User: A loop phenylalanine lies among the hydrophobic residues of this site on the Caulobacteraceae toxin CcdB. How does my minibinder meet it?

Target: MIRQYDVFNNPGASTRAKVPYVVVLQSHLFEALPTVVIAPLMRLEQSARASKVLVEVEFAGEGLVVNAAFLSHIEHRELGRSRGSLAAYEDDIRRAIDRLFTGF

Starting binder: SKELEEFRKWYLKNWRKGMNLAIKQNPEFKPFLDEVEKMSYKEGLKRLREYAKKHPDRRDLVRLAASRLYYLEYGGGDRDRDRDRDRDRDRDS

Reply: That residue, target Phe70, touches Tyr11 on the binder's first helix and Tyr71 on its fourth. All structures and effects here are computed, and none is experimentally confirmed. Each variant is built on the baseline, the best design so far.

User: What does valine in place of binder Arg63 do?

Reply: It makes a much poorer predicted binder. On helix 4, valine rests against target Leu71, Ile97 and Phe101, which arginine only grazes. However, the binder shifts, and helix 1 loses some contacts.

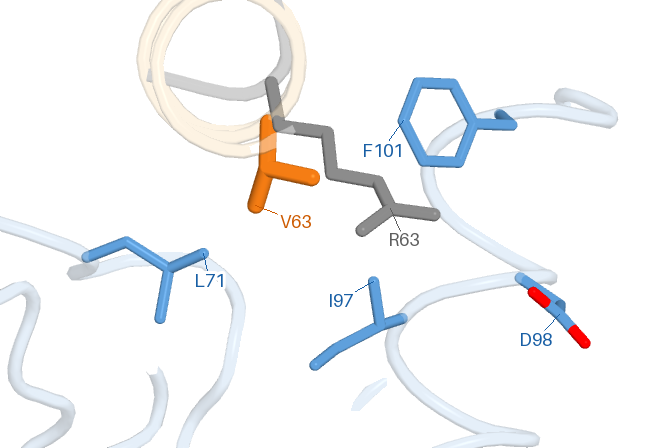
Valine (orange) in place of Arg63 (gray), with target Leu71, Ile97 and Phe101 (blue). Only one of the repeated predictions is pictured each time, with dashes for its possible hydrogen bonds; the discussion ignores those that don't recur across predictions.

User: And arginine in place of binder Tyr11?

Reply: This is predicted to diminish binding sharply. Tyrosine lies against target Ile38, Pro40 and Phe70 through Ser72, hydrogen-bonding to the backbone there. Arginine keeps Phe70 and bonds to Leu71's backbone but leaves Ile38 and Pro40, a loss apparently uncompensated here.

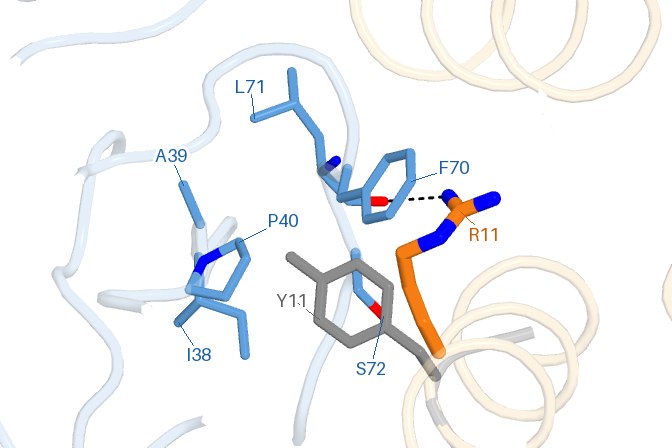
Arginine in place of Tyr11, with target Ile38, Pro40 and Phe70.

User: What about lysine in place of binder Glu3, threonine in place of Tyr11 and lysine in place of Arg49?

Reply: That variant is a far poorer predicted binder, with no reliable placement. It puts Tyr11's contacts at risk, along with Glu3's bonds to target Ala17 and Lys18 and Arg49's contact with target Phe101. Blame cannot be divided.

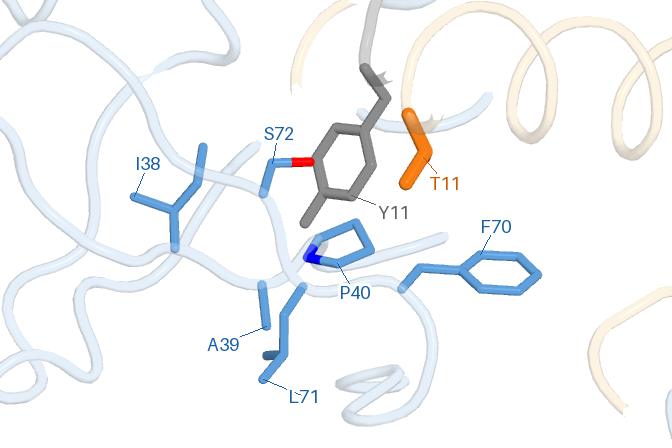
Threonine in place of Tyr11, with target Ile38, Phe70 and Ser72.

User: Lysine in place of binder Glu3 again, with leucine in place of both Tyr11 and Ala22?

Reply: Predicted binding is greatly diminished. In the baseline, Ala22 on helix 1 touches target Phe30, but this variant docks too uncertainly to show what either leucine does.

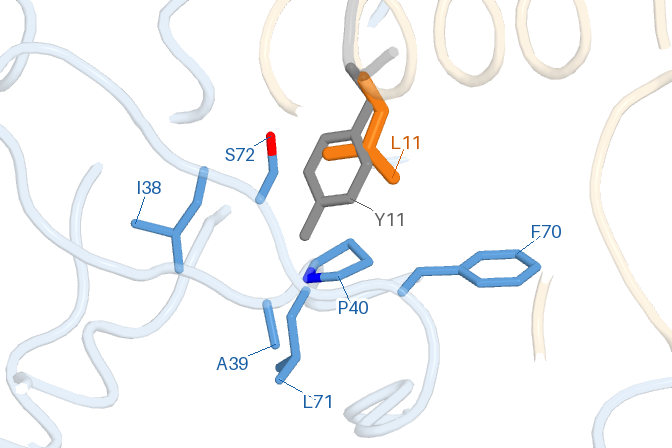
Leucine in place of Tyr11, with target Ile38, Pro40 and Phe70.

User: How about glutamine in place of binder Glu6, glutamate in place of Leu21 and lysine in place of Arg49?

Reply: Together they give a much poorer predicted binder. On helix 1, Gln6 loses the hydrogen bond to target Ser14, and Glu21 leaves target Phe30. Lys49, on helix 3, bonds to target Phe101's backbone but gives up Thr102. Any of these could contribute.

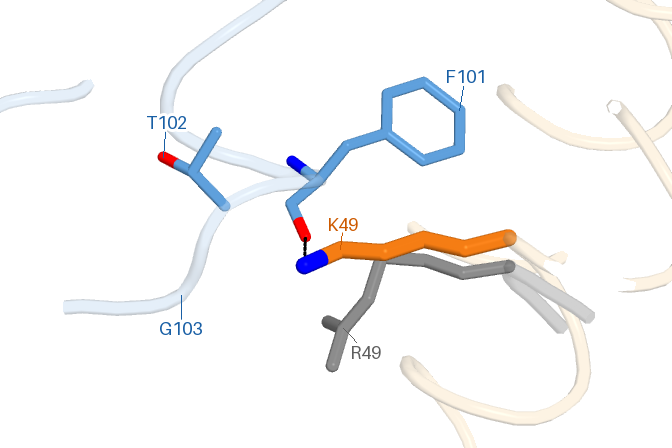
Lysine in place of Arg49, with target Phe101 and Thr102.

User: And phenylalanine in place of binder Tyr11 and Tyr71, with isoleucine in place of Leu48?

Reply: The combination is predicted to diminish binding greatly. Both rings keep their packing, and Ile48 merely brushes target Phe101. Without the hydroxyl, Phe11 loses the side-chain hydrogen bonds to the target backbone, a plausible cause that this variant does not isolate.

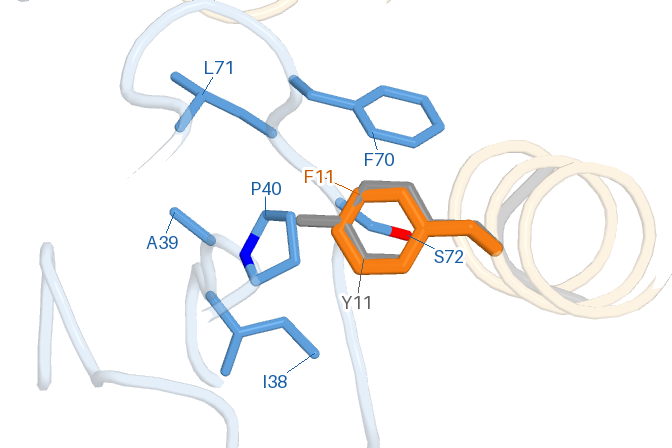
Phenylalanine in place of Tyr11, with target Ile38, Phe70 and Ser72.

User: What does glutamate in place of binder Leu21 do alone?

Reply: Predicted binding is essentially unchanged, and the baseline stays. Like leucine, glutamate lies against target Phe30 and Leu33, perhaps through its methylene groups. This suggests its earlier failure involves the accompanying mutations.

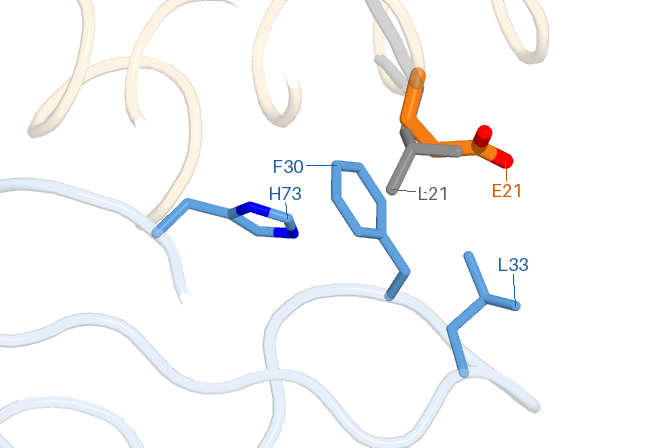
Glutamate in place of Leu21, with target Phe30 and Leu33.

User: Leucine in place of binder Phe7?

Reply: The result is a far poorer predicted binder, without a dependable docking position. The original ring nestles among target Asn10, Thr15, Val19 and Pro40, and leucine may be too small to fill that space.

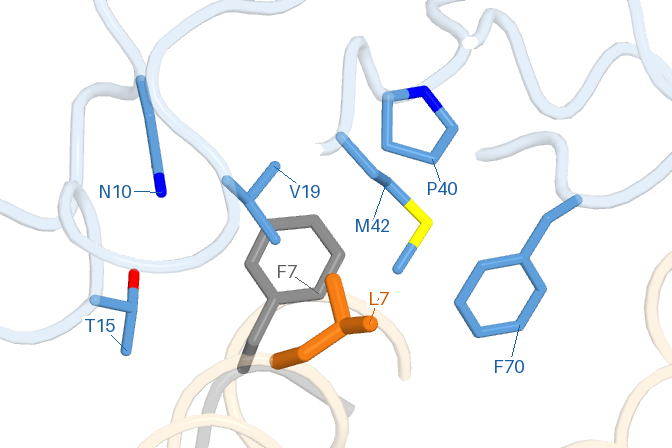
Leucine in place of Phe7, overlaid on the baseline's pose, with target Thr15, Val19 and Pro40.

User: What about threonine in place of binder Leu4, phenylalanine in place of Leu45 and glutamate in place of Ala52?

Reply: They are predicted to diminish binding severely. On helix 3, Phe45 meets target Leu100 and Phe101 more fully than leucine, while Glu52 finds no lasting partner. On helix 1, Thr4 nearly releases target Lys18, and binder Glu3 loses target Thr15 and Ala17, possibly outweighing that gain.

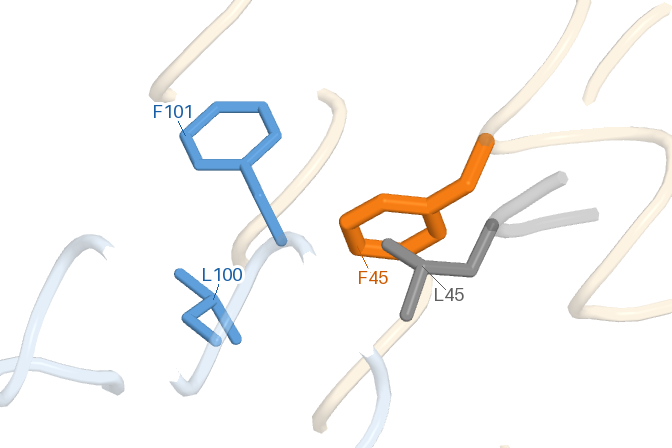
Phenylalanine in place of Leu45, with target Leu100 and Phe101.

User: And tyrosine in place of binder Asn14, with methionine in place of Leu48 and Arg63?

Reply: This is a much poorer predicted binder. Tyr14 trades a backbone bond to target His73 for packing against Ile74 and Glu78. Met63 settles against target Leu71, Ile97 and Phe101, while Met48 stays unengaged. Binder Glu3 again loses target Thr15 and Ala17, though the responsible mutation is unclear.

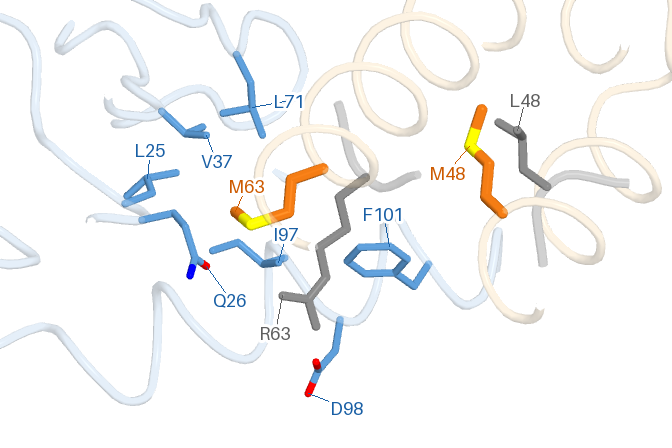
Methionine in place of Arg63 and Leu48, with target Leu71, Ile97 and Phe101.

User: Phenylalanine in place of binder Trp10?

Reply: It is predicted to diminish binding sharply. From helix 1, tryptophan spans target Pro11 and Ile74, whereas the smaller ring reaches only Pro11. Binder Glu6 also loses target Ser14 and Thr15.

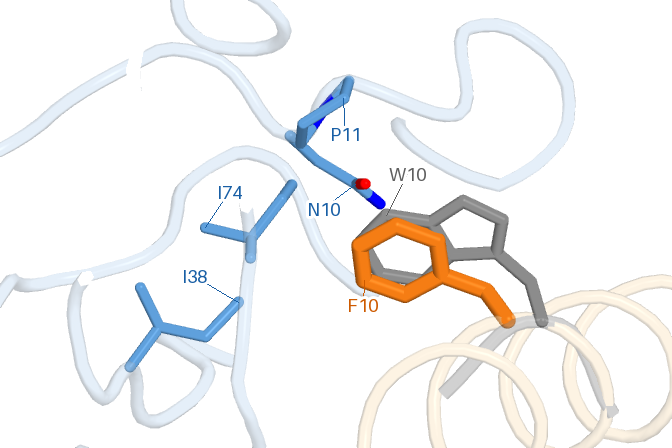
Phenylalanine in place of Trp10, with target Pro11 and Ile74.

User: And valine in place of binder Trp10?

Reply: That too is a far poorer predicted binder. Valine reaches neither target Pro11 nor Ile74 and only skims Ser14 and Thr15. Both replacements suggest that the indole's breadth matters.

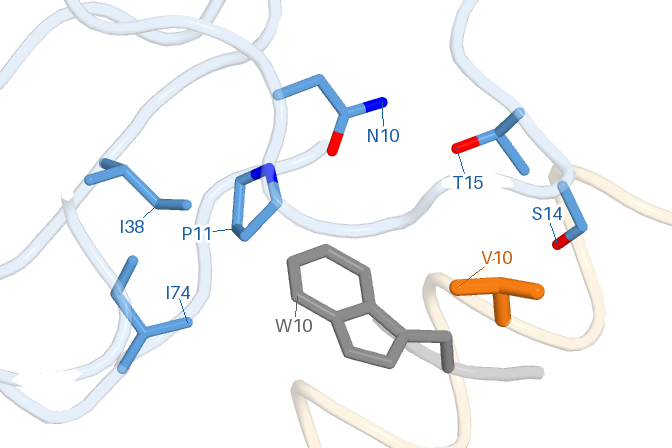
Valine in place of Trp10, with target Pro11, Ser14, Thr15 and Ile74.

User: Aspartate in place of binder Glu3?

Reply: This one is a poorer predicted binder. Aspartate still touches target Lys18 but loses Thr15 and the backbone bonds to Ala17 and Lys18. With charge unchanged, shape or reach seems responsible.

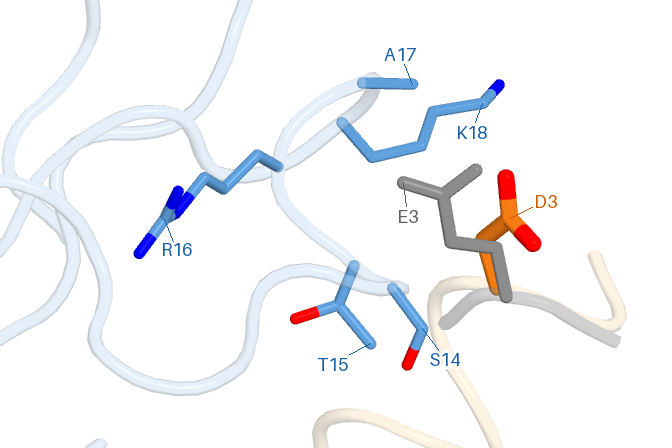
Aspartate in place of Glu3, with target Thr15, Ala17 and Lys18.

User: Arginine in place of binder Gly18?

Reply: Predicted binding is heavily diminished, and no trustworthy arrangement emerges. This helix 1 glycine sits just within reach of target Phe30 and His73, so there may be no room for arginine.

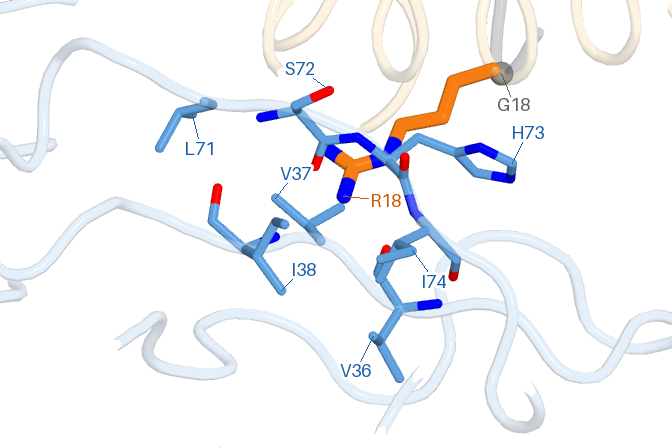
Arginine in place of Gly18, overlaid on the baseline's pose, with target Val37, Ser72 and His73.

User: What about arginine in place of binder Lys17?

Reply: It yields a much poorer predicted binder. Lysine only grazes target His73, while arginine forms a salt bridge with target Glu78. Meanwhile binder Tyr11 loses target Ile38, so the bridge may come at the expense of helix 1's fit.

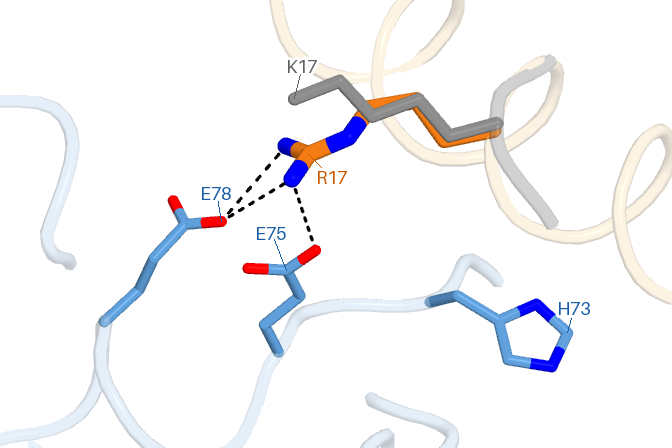
Arginine in place of Lys17, with target His73 and Glu78.

User: And arginine in place of binder Tyr11, methionine in place of Glu37 and valine in place of Arg63?

Reply: This variant is a better predicted binder, and all three mutations enter the baseline. Arg11 lies against target Phe70 and Ser72, and Val63 against target Ile97. Binder Trp10 picks up target Ile38, perhaps covering for the missing tyrosine. Binder Leu45 also engages target Phe101, and binder Asp60 bonds to target His28.

Arg11 and Val63 each do badly alone, so their effects depend on context. Met37, on helix 2, has no persistent target partner, and the contacts do not explain its role.

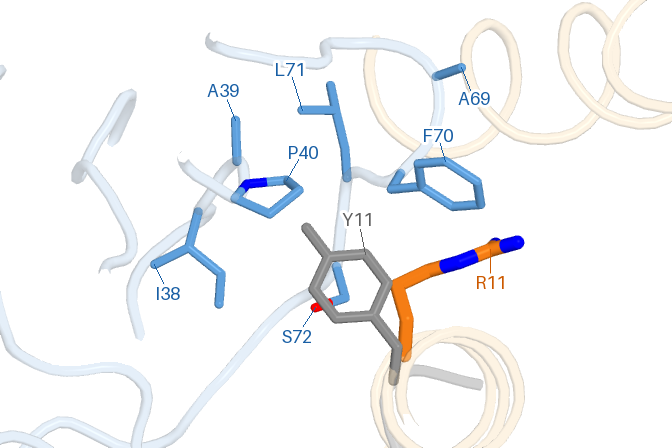
Arginine in place of Tyr11, with target Ile38, Phe70 and Ser72.

User: Threonine in place of binder Glu3?

Reply: It is predicted to boost binding over the new baseline and is kept. Threonine gives up the backbone bonds to target Ala17 and Lys18 but, unlike aspartate, retains packing on both Thr15 and Lys18. Its methyl group may suit that surface, although the two baselines differ. Binder Arg59 also gains a salt bridge to target Asp98.

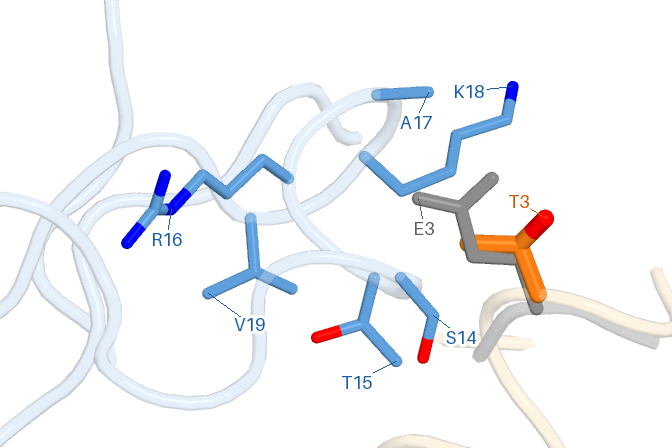
Threonine in place of Glu3, with target Thr15, Ala17 and Lys18.

User: Which design is best overall?

Reply: The one carrying Thr3, Arg11, Met37 and Val63 is a far better predicted binder than the start, with a confidently modelled interface.

Final binder: SKTLEEFRKWRLKNWRKGMNLAIKQNPEFKPFLDEVMKMSYKEGLKRLREYAKKHPDRRDLVVLAASRLYYLEYGGGDRDRDRDRDRDRDRDS

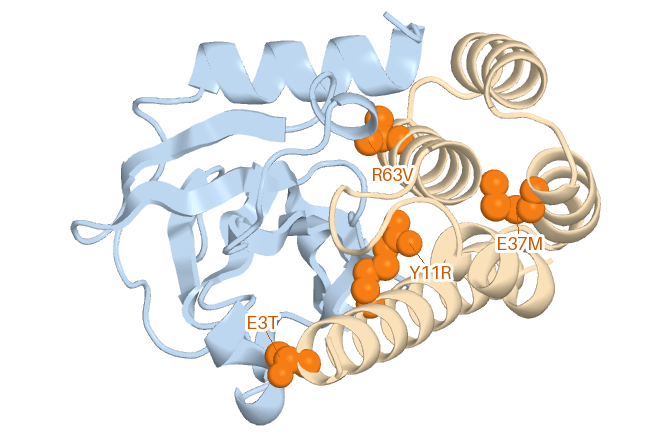
The final complex, with the target pale blue, the binder pale orange and mutated side chains as orange spheres.

User: What does this target want from a binder?

Reply: The predictions favor large aromatics on helix 1: Phe7 against target Val19 and Pro40, and Trp10 across target Pro11, Ile38 and Ile74. Binder position 11 appears to need hydrogen bonding to the backbone around target Phe70, from tyrosine or, alongside Met37 and Val63, arginine. Threonine suits position 3, against target Thr15 and Lys18. Helices 3 and 4 cover target Phe101 and Ile97 with hydrophobic side chains such as Leu45 and Val63.

On the binder, glutamate is tolerated at 21, but the predictions disfavor smaller residues at 7 and 10, aspartate at 3, and arginine at 17 or 18. They also discourage gaining a local contact at the cost of helix 1's overall fit.